# Fitting a minibinder to a lysine-rich patch on tryptophan synthase subunit beta

The chemical problem at this site was how to cover a small hydrophobic patch ringed by positive charge. The target, tryptophan synthase subunit beta from Fructobacillus, offered a leucine, a tyrosine and an alanine on one helix, with several lysines close by. Lysine makes an awkward neighbour, because its hydrocarbon stem can be packed against while its charged tip needs water or a polar partner.

Target sequence: MTTTVKDYLKLLNKNYSDTVADLLMKYGPAKDDYYSETSYEAFIAGKSDELKNGDFSRYDEGLYCHHIDANRYHNLYSPDSIREDKYPFAPQERRRLVYCNLIEHAILHTQIALATNNEFGFSELTNHLLPNIQKWYIDQEQIMYHRDDKAYEVAYLSPEDANKLVLYMKAKVRE

Starting 63-residue minibinder: MTEAEKRQLFEEFKELYGPDVTYEHFLVFLDIMQNGLPDDAEEGEDVDEFFQRLLKQSRERNQ

Co-folded model of the target and the binder:
């Protein structure tokens, strides 16, 4: 049941599209679109300021929902970015989403960064995901938020194993 | 990656693989991470397994 550091290293060594395919097989398809299509259209048109989330979340299982098109668009989750740049709806569709745990999420962003010379993926990886892995598994700071308990548990790695993955991801990304 | 960033990452590399590893070992490690396994990798061998084998061979030659 537990994913090992060896399993993560194999995943990290794949290209982005193969990793997405593996995670779709592991976790199954997304439960819903990221945003309601009707609310998205109204939001883009300026007819409403409310952008309604779909029922996609599996965070109660410790899983994040990753936009597969994060290799082509910045901040697909952000209503401000969506309206400012008038992003199409397609990236929000359930078939363009994939679930992942914290380690897998960092791997996806590493692969995006590597493939795009750090144009995409790098900022999220270096400013949020790697620091979170450092905090939770390497520094072992107390995790006090109940909502994060499952996310911590399902991606647990020993400090040594987490350090190896962090080193490898840093080494893969340029600059 | 800047030279300062490489030197910092090399310290993390030594923490993980031991104080006897050289900067040359580290540069090979970086090349593998950026460019993938070389042609002499064994069937089914991942990057960590390949690099551990390389280090073992290097250490045996220095005995």

Every structure and every change in binding described here was computed, and none was measured.

At the start, binder L9, F29, L30 and M33 covered the patch formed by target L167, Y168 and A171. Around them, binder E12, D48 and E49 formed salt bridges with target K170, K164 and K6, respectively. Each mutant was compared with the parent, meaning the best design up to that point, and all mutated positions belong to the binder.

## The hydrophobic patch and its charged rim

The first mutant combined L to F at position 16 with Q to V at position 52. L16, on the binder's first helix, had rested against target K164, while Q52 on the third helix had no lasting contact. The pair was flagged as a possible no-op for predicted affinity, so the parent stayed. The mutant could not be placed reliably, which left the fit of the larger ring unknown.

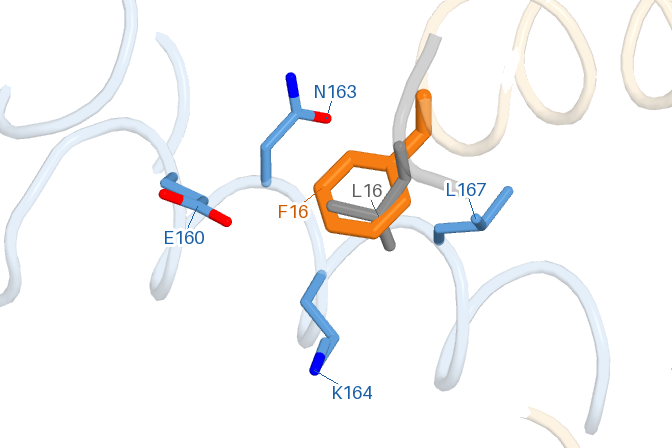
L to F at position 16, with the old side chain in gray, the new one in orange, and target E160, N163, K164 and L167 in blue. In every panel, a dashed line is a polar contact in that particular model; the text goes by what most predictions agree on, which may be fewer bonds.

Next came Y to F at position 17 and L to Y at position 30. Y17 had hydrogen-bonded to target Y168, and L30, on the second helix, had leaned on target A171. If edited this way, the binder was predicted to hold about as strongly. F17 only grazed target L167 and Y168, while Y30 still covered target A171 and binder V47 reached target N13. The hydroxyl at 17 may have been dispensable, or its loss may have been offset.

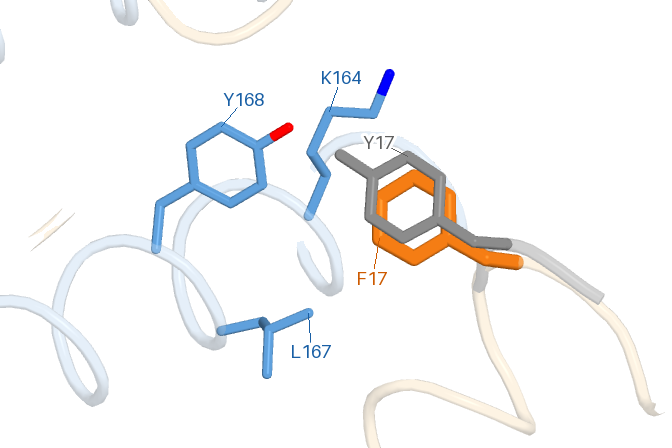
Y to F at position 17, beside target K164, L167 and Y168.

Q to F at position 34 was paired with D to M at position 48. Q34 had hydrogen-bonded to the backbone of target A171. D48, on the third helix, had nestled among target L9, K164 and Y168, forming a salt bridge to the lysine and a hydrogen bond to the tyrosine. Upon these mutations, the complex was predicted to form less readily. No dependable pose emerged, but methionine could replace neither of the aspartate's polar interactions, a plausible cost.

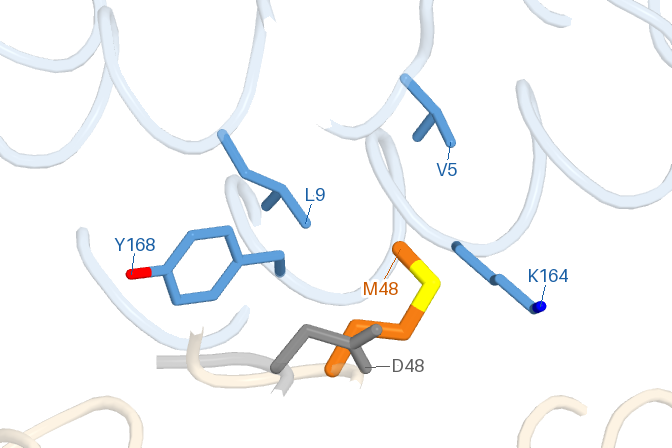
D to M at position 48, with target V5, L9, K164 and Y168.

Another mutant carried L to K at position 16 and F to M at position 29. L16 had touched target K164, and the F29 ring had spanned target L167, Y168 and A171. The prediction flagged a possible affinity loss. The bound arrangement was uncertain, so either repulsion between lysines or the loss of a broad aromatic surface could have been responsible.

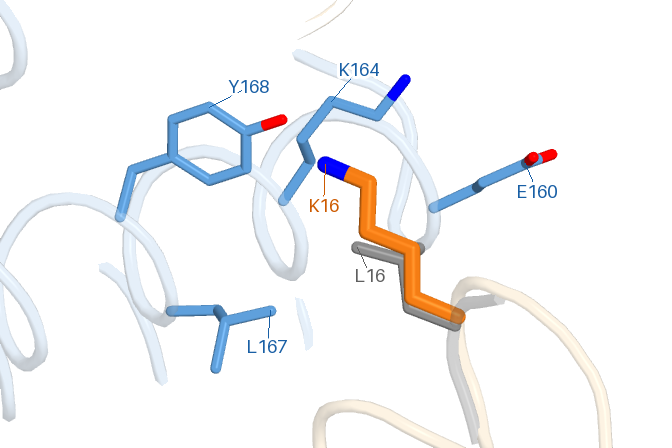
L to K at position 16, laid onto the parent's pose near target E160, K164, L167 and Y168.

L to D at position 9 was tested alone. This first-helix leucine had packed against target L167, K170 and A171. If given aspartate there, the binder was expected to bind less strongly. Its new contacts could not be established. Despite the nearby lysine, the position probably needed a nonpolar side chain, since stripping water from a carboxylate to press it against hydrocarbon is expensive.

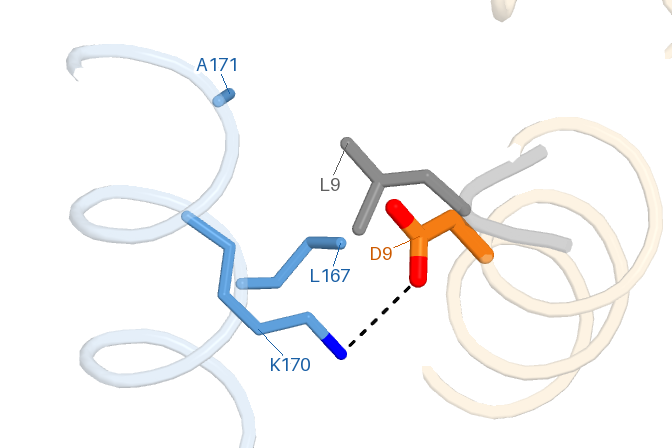
L to D at position 9, facing target L167, K170 and A171.

L to M at position 9 then came with Q to E at position 34 and L to H at position 37. Binder L9 had covered the patch, Q34 had bonded to the target A171 backbone, and loop residue L37 had brushed target N13. With all three changed, the modelled complex formed less readily. There was no trustworthy pose to assign blame, although a charged glutamate cannot donate a hydrogen bond as glutamine can.

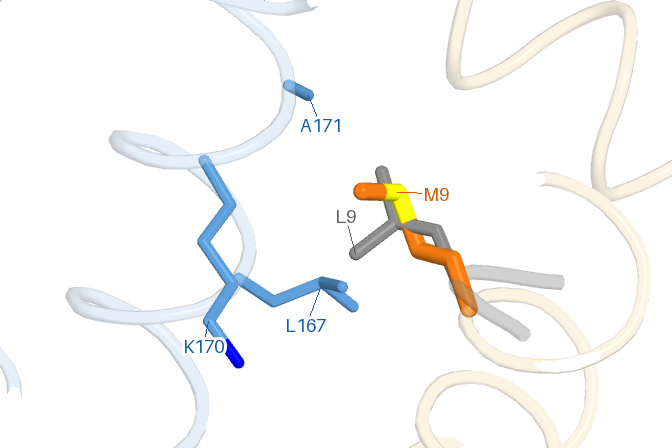
L to M at position 9, near target L167, K170 and A171.

The following mutant had E to D at position 12, Q to M at position 34 and D to N at position 48. The two acids had paired with target K170 and K164, and Q34 with the backbone of target A171. This set drew a flag for a possible loss of computed affinity. Its geometry was unresolved, but shortening one acid and neutralizing the other could have weakened both salt bridges.

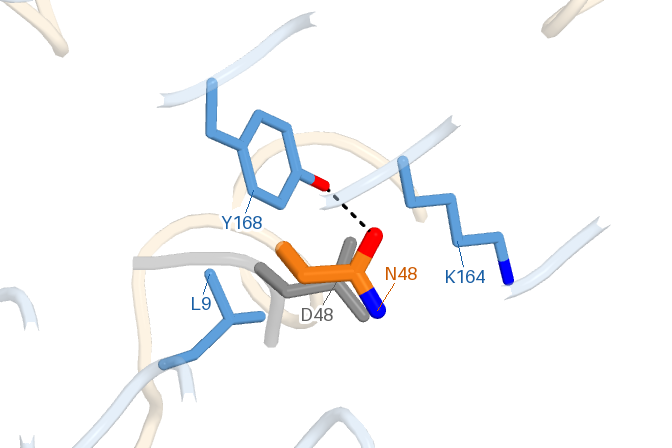
D to N at position 48, among target L9, K164 and Y168.

E to D at position 12 was also combined with L to Y at position 16, altering the residues that had met target K170 and K164. If changed at both sites, the binder was predicted to attach less strongly. No clear placement was obtained. Aspartate's shorter reach and tyrosine's bulk were both candidate explanations.

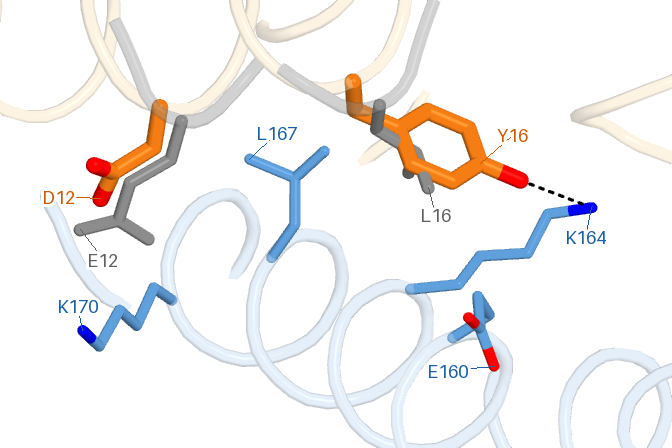
L to Y at position 16 and E to D at position 12, with target E160, K164, L167 and K170.

Q to V at position 34 and D to P at position 48 replaced the amide bonded to target A171 and the acid held by target K164 and Y168. Upon this change, the complex was expected to assemble less readily. Without a reliable structure I could only infer a cause: proline lacks both the charge and a backbone NH, and may have disturbed the start of the third helix.

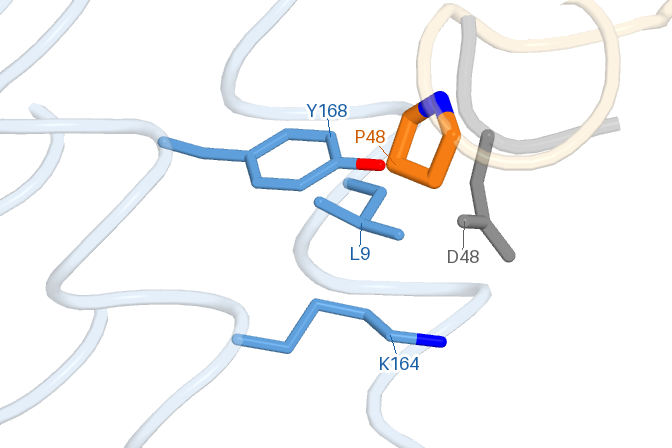
D to P at position 48, laid onto the parent's pose beside target L9, K164 and Y168.

The same contacts with target A171, K164 and Y168 were at stake in Q to D at position 34 with D to Q at position 48. The computed flag was a possible affinity loss, and the pose was again uncertain. The swap preserved the binder's net charge, suggesting that the location of the acid mattered. Every replacement of D48 had fared worse, though always alongside a mutation at 34.

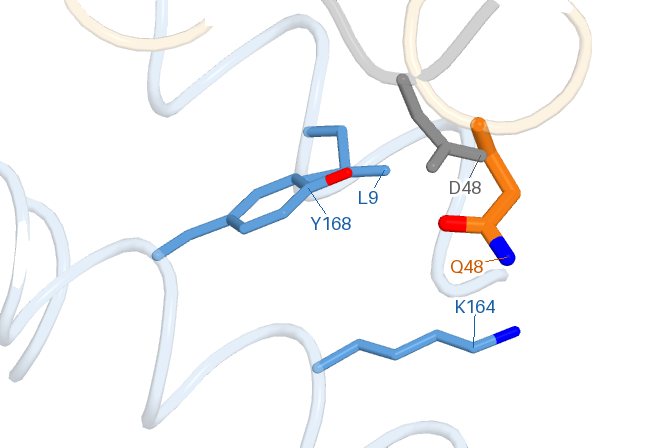
D to Q at position 48, next to target L9, K164 and Y168.

## The binder's loop and the helices facing the target's C-terminal end

D to E at position 40 lengthened a loop residue that had no persistent contact with the target. If edited here alone, the binder was predicted to bind about as strongly as the parent. E40 found no steady partner either, consistent with one exposed acid standing in for another.

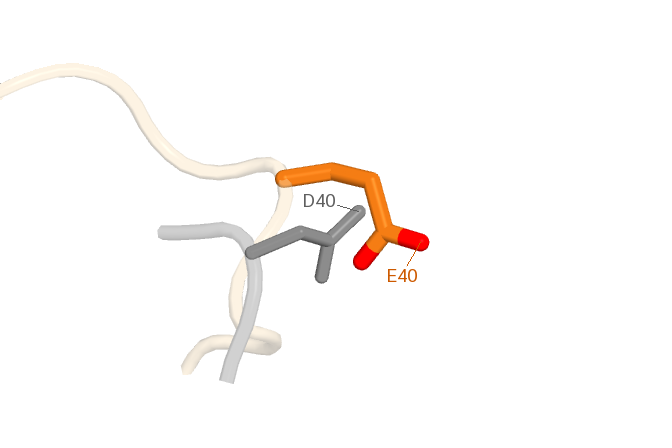
D to E at position 40, with no target residue near enough to draw.

Q to V at position 34 returned with V to A at position 47. Q34 had bonded to the target A171 backbone, and V47, at the end of the loop, had touched target Y168. After both mutations, the modelled complex formed about as readily. V34 lay against target E175, and A47 still reached target Y168. Binder D48 traded its hydrogen bond to that tyrosine for one involving backbone, while binder L30 left target A171. The Q34 bond thus looked expendable, pointing toward D48 as the likelier cause of their earlier joint losses.

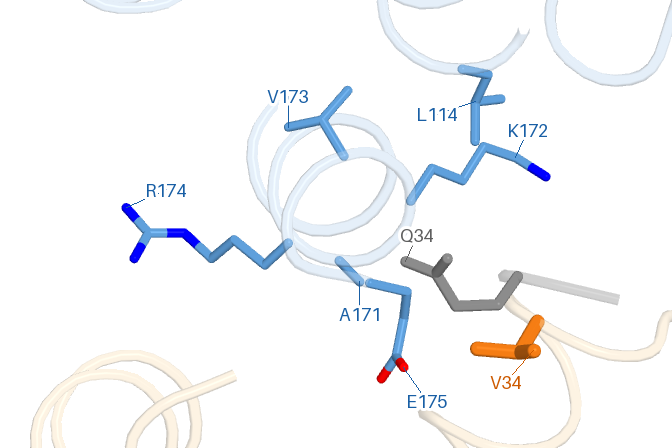
Q to V at position 34, with target L114 and A171 through E175.

On the first helix, E to R at position 12 accompanied F to V at position 13. E12 had formed the salt bridge to target K170, and F13 had only skimmed target L167. A possible drop in predicted affinity was flagged. The mutant had no well-defined pose. Arginine may have repelled the lysine, or the smaller valine may have loosened the binder's own packing.

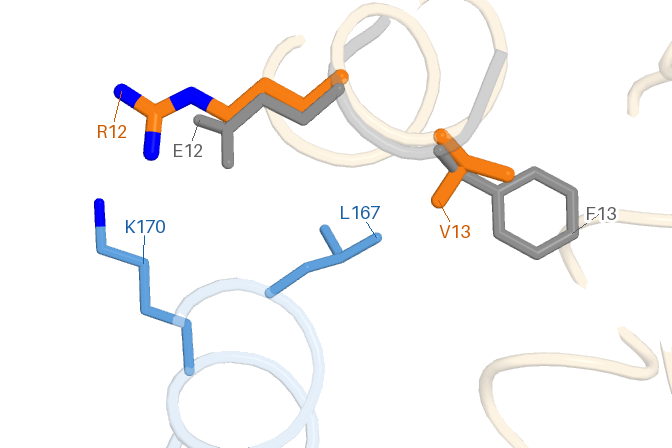
E to R at position 12 and F to V at position 13, opposite target L167 and K170.

E to R at position 5 was tried with L to W at position 30. E5 had lacked a stable target contact, whereas L30 had sat on target A171. If given this pair, the binder was expected to bind about as strongly, so the starting design remained the parent. R5 made no steady contact, but W30 lay against target R174, to which binder Q34 now hydrogen-bonded. Meanwhile binder L9 lost target L167 and A171, so gains at the edge may have been cancelled at the centre.

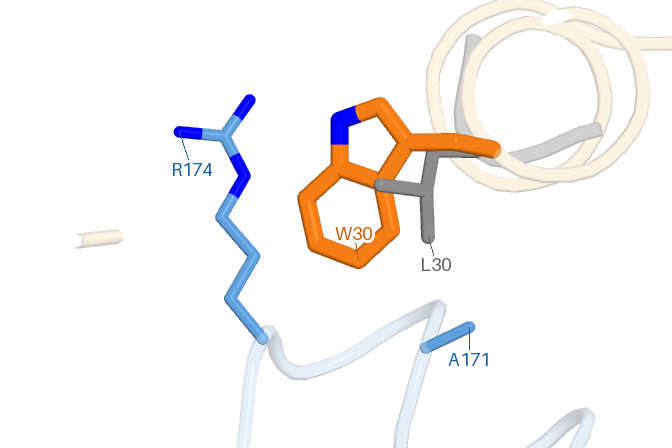
L to W at position 30, near target A171 and R174.

L to V at position 16 came together with E to F at position 42. L16 had packed against target K164, and E42 in the loop had no regular partner on the target. Upon these mutations, the complex was predicted to form far more readily, and this mutant became the parent.

V16 touched target N163 and L167 as well as K164. Binder E12 now packed against target K170 and binder Y17 against target L167, although binder M33 lost a backbone hydrogen bond to target K172. F42 had no steady target contact. The compact valine may have let the first helix settle closer, which would fit the lack of improvement with phenylalanine, lysine or tyrosine there, but neither mutation was tested alone.

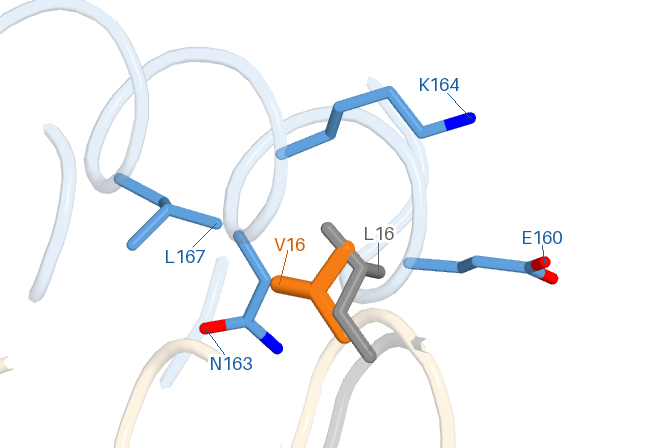
L to V at position 16, with target E160, N163, K164 and L167.

That parent received E to Q at position 12, E to Q at position 15 and M to V at position 33. E12 had engaged target K170, E15 had just reached target N163, and M33 had covered target Y168 and A171. The prediction flagged a possible affinity gain, and all three were carried forward.

Q12 hydrogen-bonded to target N163 and K170, Q15 also bonded to N163, and V33 added target K172 to the methionine's contacts. An amide can both donate and accept hydrogen bonds, so glutamine may have suited this mixed asparagine and lysine surface while keeping the reach that aspartate lacked. The share owed to V33 could not be separated.

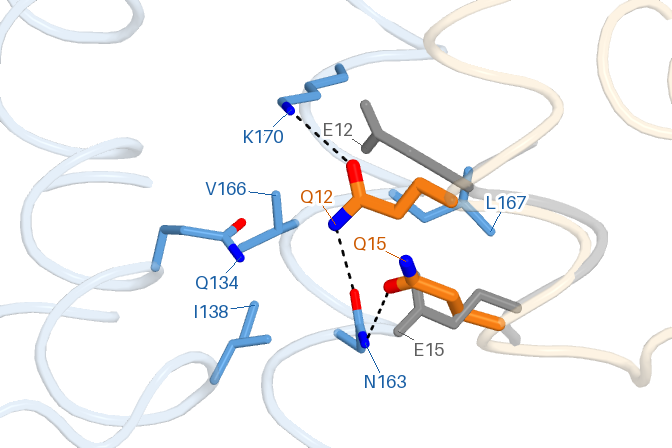
E to Q at positions 12 and 15, with target residues including N163, V166, L167 and K170.

## Positions behind and beside the contact face

F to M at position 51 changed a third-helix residue with no sustained target contact. If edited this way, the binder was predicted to bind more strongly, and the mutant became the parent. M51 made no sustained contact either, so the interface did not explain the gain. A flexible side chain might have eased packing within the binder.

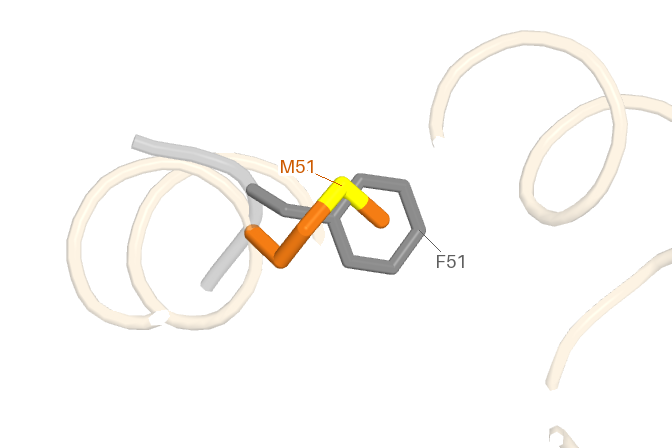
F to M at position 51, with no target residue close enough to show.

F to M at position 13 was joined by G to V at position 44. By now F13 packed against target L167, while G44 in the loop had no fixed target partner. Upon the double mutation, the computed complex formed less readily, and the parent was kept. M13 still touched target L167, but binder E49 lost its salt bridge to target K6. Valine may have restricted a loop shape open to glycine, though both mutants that removed the F13 ring fared worse.

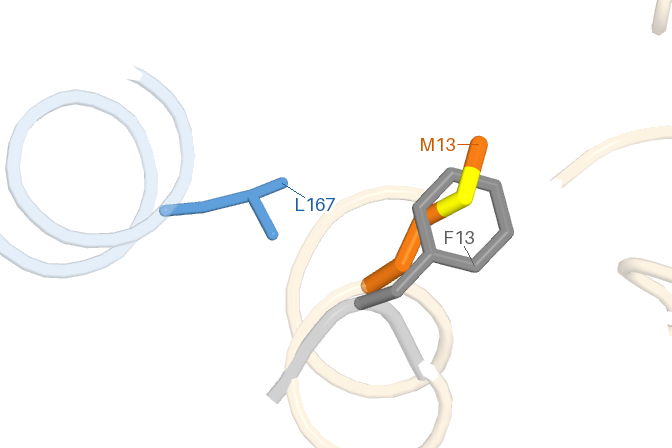
F to M at position 13, against target L167.

H to D at position 25 and I to T at position 32 altered second-helix residues that had no consistent contact with the target. They were flagged as a possible gain in predicted affinity, and both were kept. Neither new residue engaged the target, but the loop's contacts changed. Binder L37 met target Y168, binder P38 made a backbone hydrogen bond to target N13, and binder F42 reached target L9. Binder V47 left target Y168, and binder D48 lost its packing on target K164 and its backbone hydrogen bond with Y168. The benefit was probably indirect, perhaps through a repositioned loop.

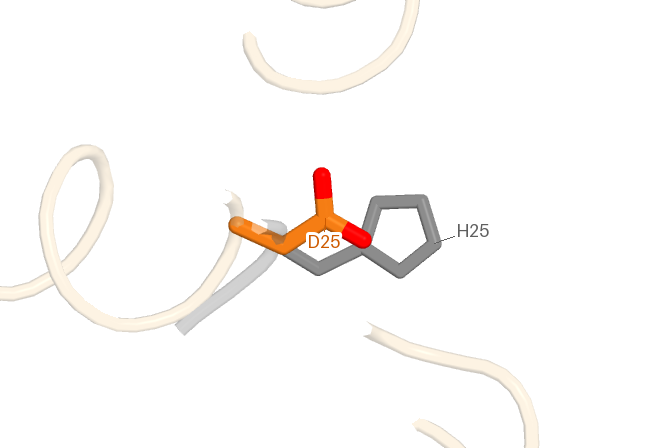
H to D at position 25, with no target residue within drawing range.

## The interface as a whole

That mutant was the best design overall, with a confidently modelled interface and far better predicted binding than the start. Its new residues were Q12, Q15, V16, D25, T32, V33, F42 and M51.

Final sequence: MTEAEKRQLFEQFKQVYGPDVTYEDFLVFLDTVQNGLPDDAFEGEDVDEFMQRLLKQSRERNQ

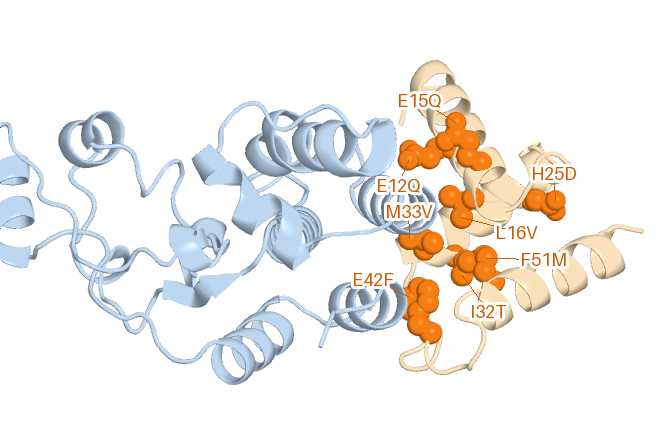
The whole final complex, with the target in pale blue, the binder in pale orange, and side chains that differ from the start as orange spheres.

The predictions favored a nonpolar cover over target L167, Y168 and A171, supplied by binder L9, F13, V16, Y17, F29, L30 and V33. That meant aromatic rings at 13, 17 and 29 and compact valines at 16 and 33, although both valines arrived with other mutations. Binder L37 and F42 extended the cover around target Y168, while the loop's backbone hydrogen-bonded to target K6 and N13.

At the rim, they favored glutamine at binder position 12, facing target N163, and acids matched to particular lysines, with binder D48 at target K164 and binder E43 at target K10. Positions 30 and 34 tolerated some variation, and residues away from the contact face also mattered. The clearest thing to avoid was an acid at binder position 9. With less certainty, because the mutations came in groups, the predictions also argued against replacing D48, removing the ring at 13 or 29, shortening residue 12, or putting a positive charge at 12 or 16 beside the target's lysines.